Client: The target is a DUF3820 family protein from Verrucomicrobiota: MTDIEREDFRNLLGEIGKMRMPFGKYGPAGVPPRGMPIYDLPPEYLSWFKQRGFPKGRLGELLAVVCEIKDVGMDMVFDPLREANGGRVTYRVKRPRERNFPDSGE
The starting binder is: GRSREAARYALLAHAYRYAKEEGRPDRREFRRAERELERYASDPENRRLVRKFMKFSIRGLLRFLRRLR

Modelled complex:
Amino acid sequence: MTDIEREDFRNLLGEIGKMRMPFGKYGPAGVPPRGMPIYDLPPEYLSWFKQRGFPKGRLGELLAVVCEIKDVGMDMVFDPLREANGGRVTYRVKRPRERNFPDSGE
Amino acid sequence: GRSREAARYALLAHAYRYAKEEGRPDRREFRRAERELERYASDPENRRLVRKFMKFSIRGLLRFLRRLR
């Protein structure tokens, strides 16, 4: 990846990182006080916009980008944005995968 | 078609390269992406098409993919 390509991608991610959903289920009323960061929107919610059309303007452009990046399986490119914002909004509990053992007693 | 498929793999390759240069090697998705890219590019024609789409700017590639929904 050239320095120009890397900078362009970083700038695109920077715009995504500043955008929160301004309306609907994941807007300020549903996710107070400022709405859900668009990089954390559920894939099925983005798929709904893809089927019906994204909003006009920059919001719709960035939603479409987020949707395509998630669709190719590369959601982790948003992780630096999540780390800067205190982690994934929907993250609640880490559950290590422990072996199921007879000695657990439960 | 084949062109849309190759364009999607080019997007995957861009995102993979970016993630690799940002030092994120331990994610399951990162390793999966690497395997998928290697498998797809093992075919010379697929490799040629992906390289063609890798010459698009990232924004141009994304615009192309939106058009071919």

Consultant: All the structures and binding effects discussed here are computed predictions, not laboratory measurements.

Client: What does Y18R, in the binder's first helix, do?

Consultant: It ranks far worse than the start. Binder Tyr18 lies against target Phe9, Arg10 and Leu13, whereas with arginine the model cannot place the binder reliably. A positive charge probably suits neither the hydrophobic side chains nor the neighbouring arginine.

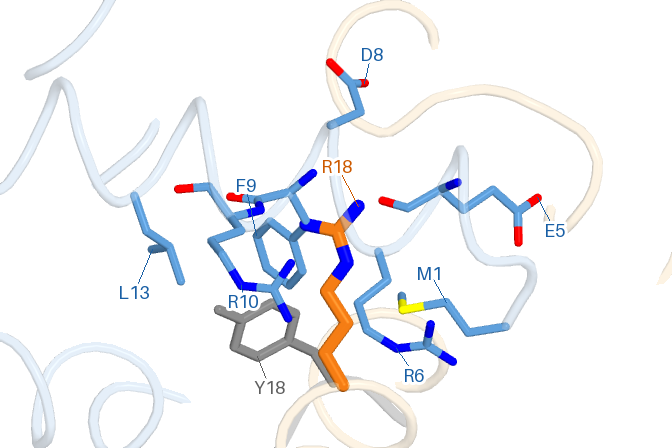
Y18R overlaid on the earlier pose, with the old side chain gray, the new one orange, and target residues including Phe9, Arg10 and Leu13 blue. In every panel, a dashed line is a polar contact in that particular model; the text goes by what most predictions agree on, which may be fewer bonds.

Client: And A15L, a turn earlier in that helix?

Consultant: This variant is predicted to bind far more tightly and becomes the best design so far. Binder Ala15 reaches only target Met74, while leucine also meets Phe9 and Ile69, apparently filling hydrophobic space that alanine leaves empty. Salt bridges also appear from binder Arg4 to target Glu68 and from binder Glu22 to target Arg6.

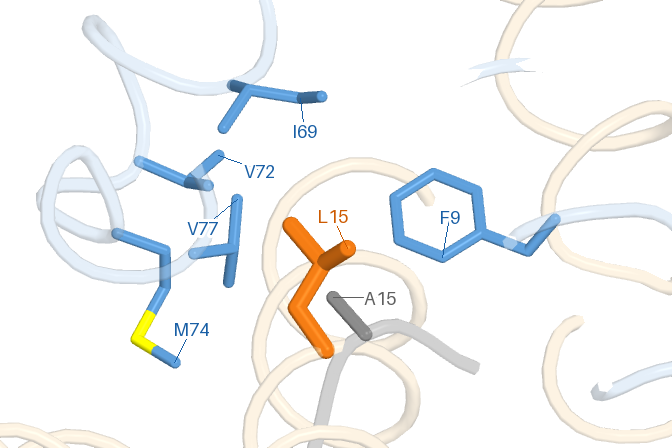
A15L among target Phe9, Ile69 and Met74.

Client: With Leu15 kept, how does L12I/R28D/R32K fare?

Consultant: It ranks about the same and is not carried forward. In the first helix, binder Ile12 keeps leucine's contact with target Met74 and adds Val72. In the second, position 28 has no lasting partner either way, and Lys32 loses arginine's hydrogen bond to the backbone of target Gly73. These effects may be small or may cancel.

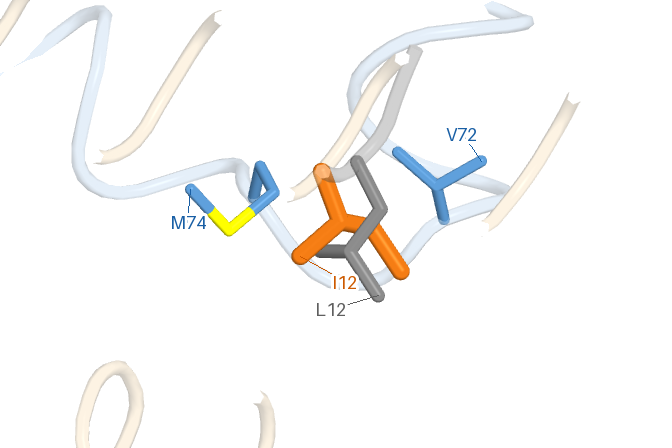
L12I beside target Val72 and Met74.

Client: What about E21A, in the first helix?

Consultant: Predicted binding is essentially unchanged, and Glu21 stays. Alanine still touches target Arg6 but gives up glutamate's salt bridge to it. That bridge seems dispensable, perhaps because binder Glu22 also pairs with the same arginine.

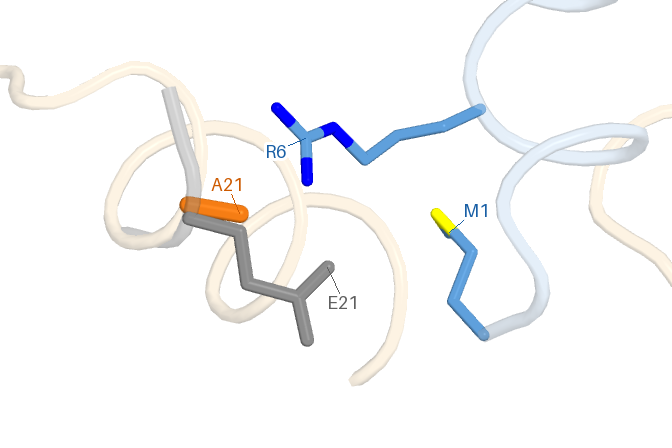
E21A near target Met1 and Arg6.

Client: What happens with S3I/R8V/R24L?

Consultant: It ranks better, so these substitutions join A15L in the best design so far. In the binder's loop, Arg24 touches target Pro80 and forms a salt bridge with Glu83; leucine keeps Pro80 and exchanges the bridge for hydrophobic contact with Met76. In the first helix, binder Val8 only grazes target Val72, losing arginine's bridge to Glu68 and hydrogen bond to the Asp71 backbone, but also its closeness to positively charged Lys50. Binder position 3 has no stable contact before or after. Better loop packing or less repulsion could explain the gain, but no substitution is isolated.

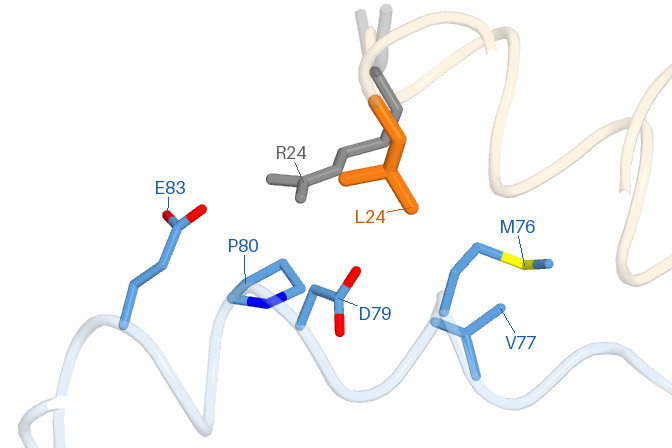
R24L with target Met76, Pro80 and Glu83.

Client: From there, what does E22Q/R27N/R66N give?

Consultant: It scores below the best design so far. Binder Glu22 forms salt bridges with target Arg6 and Arg10, which glutamine merely brushes. In the binder's loop, Asn27 loses arginine's bridge to target Asp79 and most of its contact with Met76. In the fourth helix, Asn66 leaves target Glu61 and skims Ala64, Val65 and Glu68. Lost charge pairing is a plausible cause, though the effects cannot be separated.

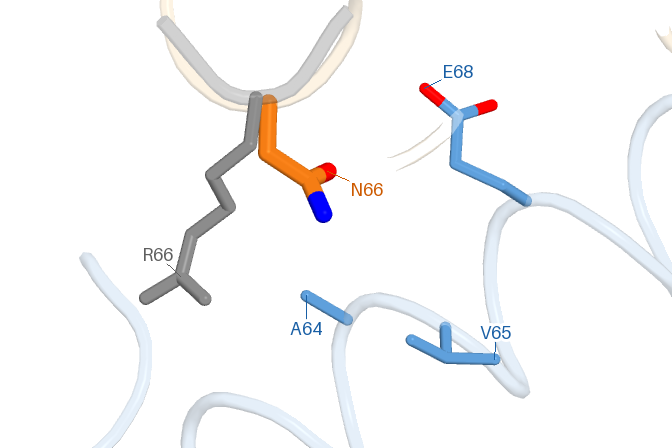
R66N near target Ala64, Val65 and Glu68, with the old binder overlaid on the new pose.

Client: How about L12V/E21V/L65N?

Consultant: By the model, it is far less likely to bind. Beforehand, binder Leu12 covers target Val72 and Met74, binder Glu21 bonds to target Arg6 and the Met1 backbone, and binder Leu65, in the fourth helix, rests on target Glu68. Afterwards, no dependable arrangement emerges. Since alanine is tolerated at 21, the lost leucines are suspects, although valine's poor fit in helices could matter too.

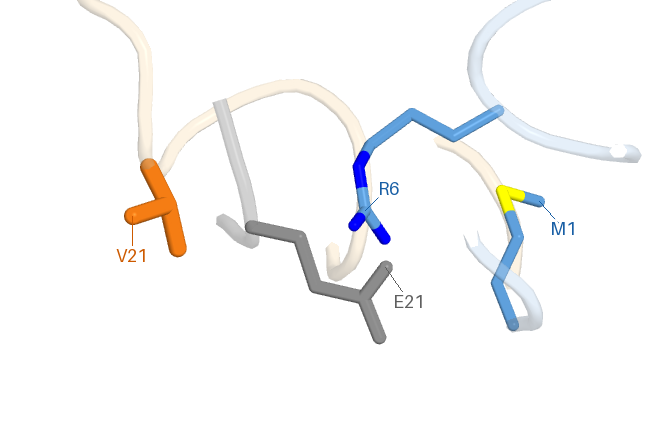
E21V overlaid on the earlier pose beside target Met1 and Arg6.

Client: And E21Q/E22A/R27E?

Consultant: It ranks far worse. Binder Gln21 hardly reaches target Arg6, and binder Ala22 and Glu27 have no stable partners, so these positions lose their salt bridges to target Arg6, Arg10 and Asp79. Binder Leu24 and Glu29 also come away from target Met76. Together, the charge pairs may help hold nearby packing in place.

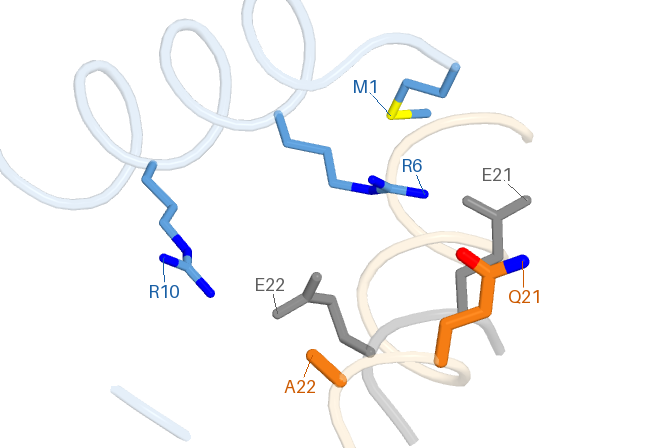
E21Q/E22A facing target Met1, Arg6 and Arg10.

Client: What is the prediction for Y18I/L62S/R66A?

Consultant: Much weaker binding is predicted. Binder Tyr18 spans target Met1, Arg6, Phe9 and Leu13, but isoleucine retains only Phe9. In the fourth helix, Ser62 keeps leucine's contact with target Val65 but loses Glu68, and Ala66 trades target Glu61 for a faint touch on Ala64. The binder shifts, possibly because the smaller side chains support it less well.

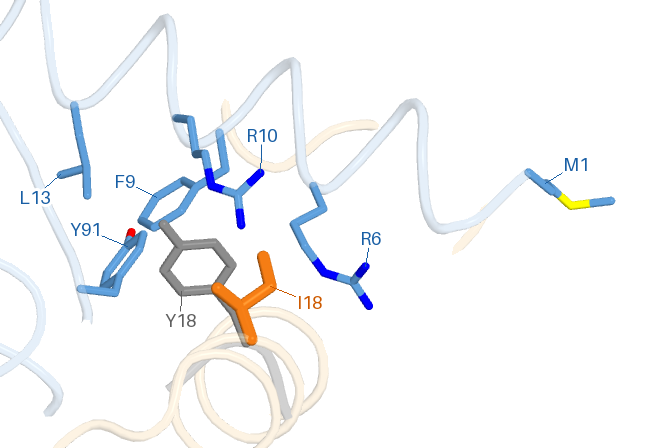
Y18I with target Met1, Arg6, Phe9 and Leu13.

Client: What does L12K do by itself?

Consultant: It ranks worse. Binder Lys12 still meets target Val72 but loses leucine's contact with Met74. The earlier variant with isoleucine keeps both and holds its rank, suggesting that this spot prefers a hydrophobic side chain to a charged one.

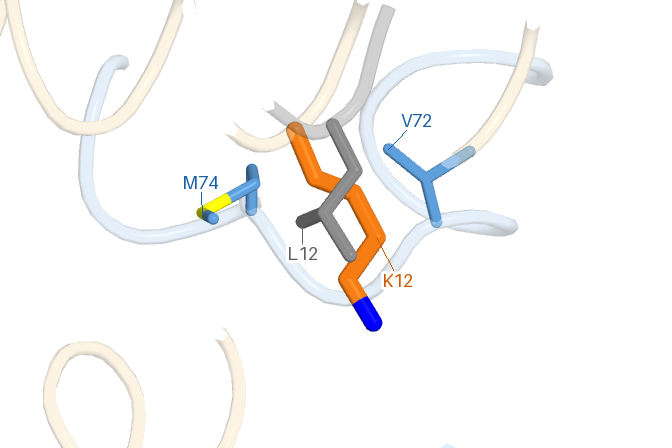
L12K next to target Val72 and Met74.

Client: And H14F, also in the first helix?

Consultant: It scores far below the best design so far. Binder His14 only grazes target Met1, yet with phenylalanine the model finds no convincing placement. That faint contact does not explain so large a loss.

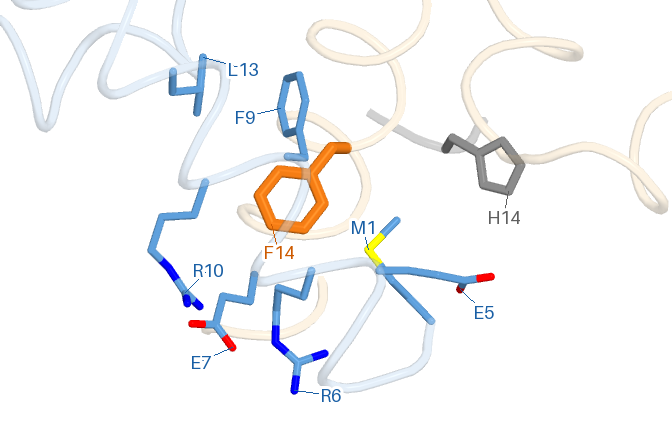
H14F overlaid on the earlier pose near target Met1, Glu5 and Phe9.

Client: How does E21V/E22H/R66G compare?

Consultant: The model rates it far less likely to bind. The substitutions remove the binder's glutamates facing target Arg6 and Arg10, along with its side chain against target Glu61, and the resulting complex is too uncertain to read. Lost charge pairing may combine with glycine's tendency to loosen helices.

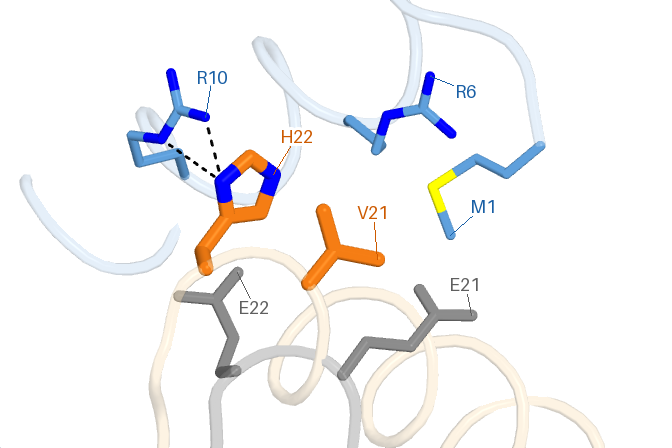
E21V/E22H with target Met1, Arg6 and Arg10.

Client: What about R27E alone?

Consultant: It ranks far worse. Binder Arg27 lies on target Met76 and pairs with Asp79, while glutamate holds neither and would be expected to repel the aspartate. The binder moves, and its Phe30 also loses target Met76. This reversal could account for much of the loss with E21Q/E22A/R27E.

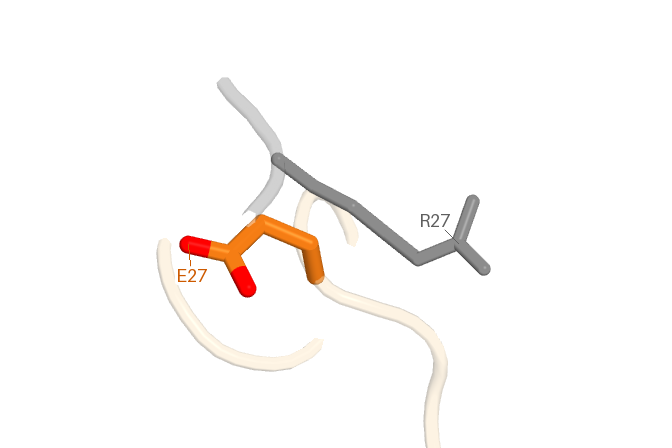
R27E, with the old binder overlaid on the new pose.

Client: And R32E, in the second helix?

Consultant: It is predicted to bind more weakly. Binder Arg32 donates a hydrogen bond to the backbone of target Gly73, and glutamate finds no replacement partner. The variant containing R32K loses that bond without falling in rank, so the negative charge may matter more than the missing bond.

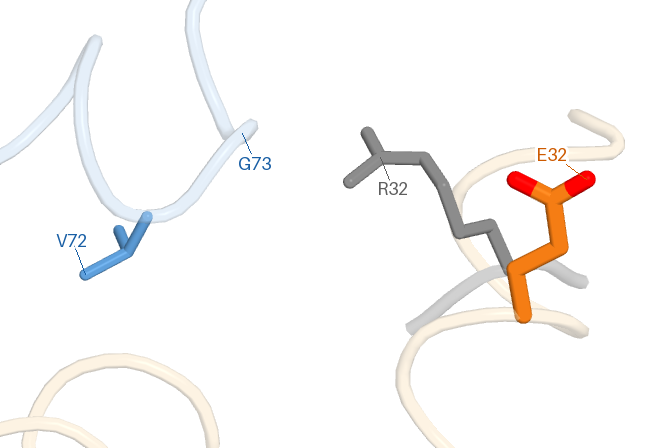
R32E beside target Val72 and Gly73.

Client: What does R66E do in the fourth helix?

Consultant: It scores about level with the best design so far and is not kept. Binder Arg66 rests against target Glu61, and glutamate puts a like charge near that residue with no evident cost. This hints that the earlier combined variants altering position 66 suffer mainly from their other substitutions, though glycine may be a separate case.

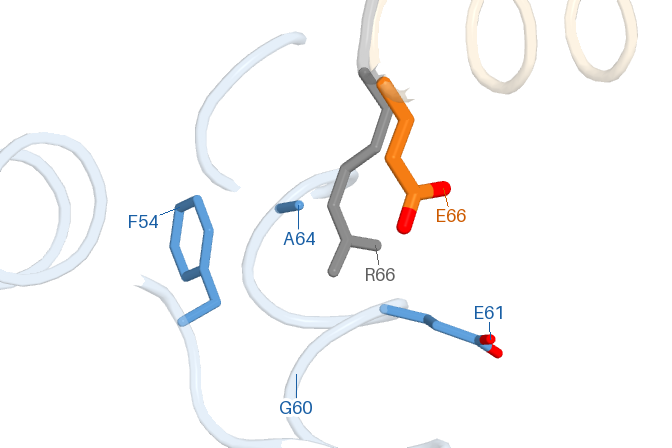
R66E near target Glu61 and Ala64.

Client: How about R59Y, in the same helix?

Consultant: It ranks far worse. Binder Arg59 forms a salt bridge and a backbone hydrogen bond with target Asp8 and leans on target Leu12, despite the nearby positive charge of target Arg58. Tyrosine keeps no stable contact, and the binder shifts. Arginine's long chain and charged tip probably serve this mixed surface in a way the ring cannot.

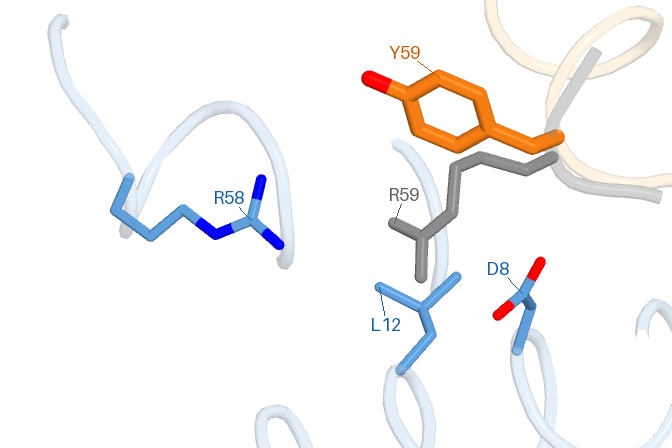
R59Y with target Asp8, Leu12 and Arg58.

Client: And Y18R/E22K/R59E?

Consultant: It is far less likely to bind, by the model. No trustworthy pose remains. In the previous arrangement, binder Lys22 would face target Arg6 and Arg10, and binder Glu59 would face target Asp8, turning attractions into likely repulsions. However, Y18R alone causes a large drop in the starting design, so the cost of those reversals is unknown.

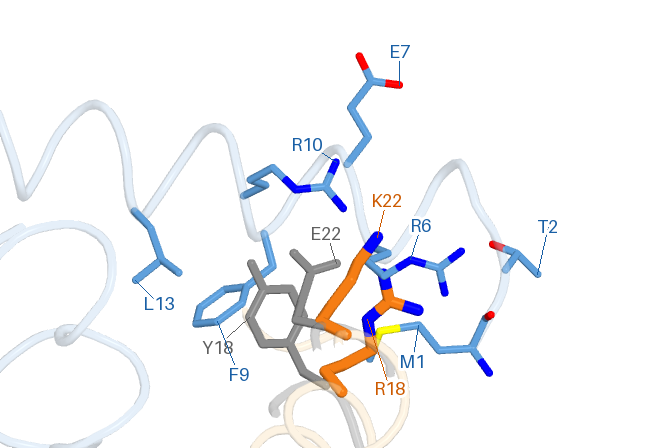
Y18R/E22K overlaid on the earlier pose near target Arg6, Phe9 and Arg10.

Client: Which design comes out best overall?

Consultant: The one carrying S3I/R8V/A15L/R24L, which ranks far better than the start and has a confidently predicted interface: GRIREAAVYALLAHLYRYAKEEGLPDRREFRRAERELERYASDPENRRLVRKFMKFSIRGLLRFLRRLR

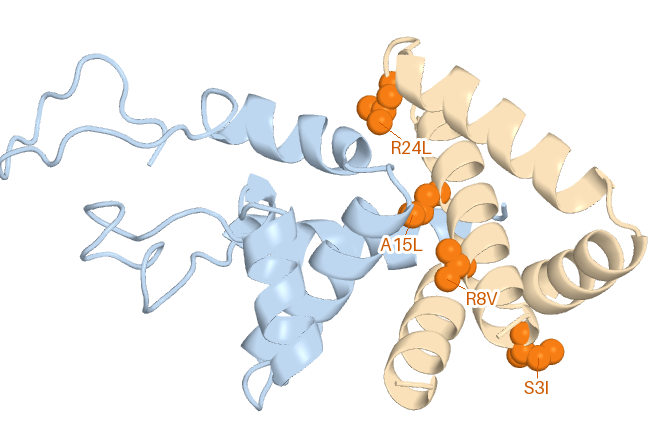
The whole final complex, with the target pale blue, the binder pale orange and the side chains that differ from the start as orange spheres.

Client: So what does this target want from a binder?

Consultant: The predictions favor hydrophobic packing bordered by matched charges. The clearest gain is leucine at binder position 15, reaching target Phe9, Ile69 and Met74. Around it, they favor tyrosine at 18 against target Phe9 and Leu13, and leucine or isoleucine at 12 over target Val72 and Met74. Leucines at binder positions 24, 62 and 65 fit the pattern, though their evidence comes only from combined substitutions.

For charge, they favor binder Arg27 facing target Asp79, binder Arg59 facing target Asp8 and, less certainly, binder Glu22 facing target Arg6 and Arg10. The binder tolerates alanine at 21 and glutamate at 66. By the model, the choices to avoid are a positive charge at 12 or 18, a negative charge at 27 or 32, phenylalanine at 14 and tyrosine at 59.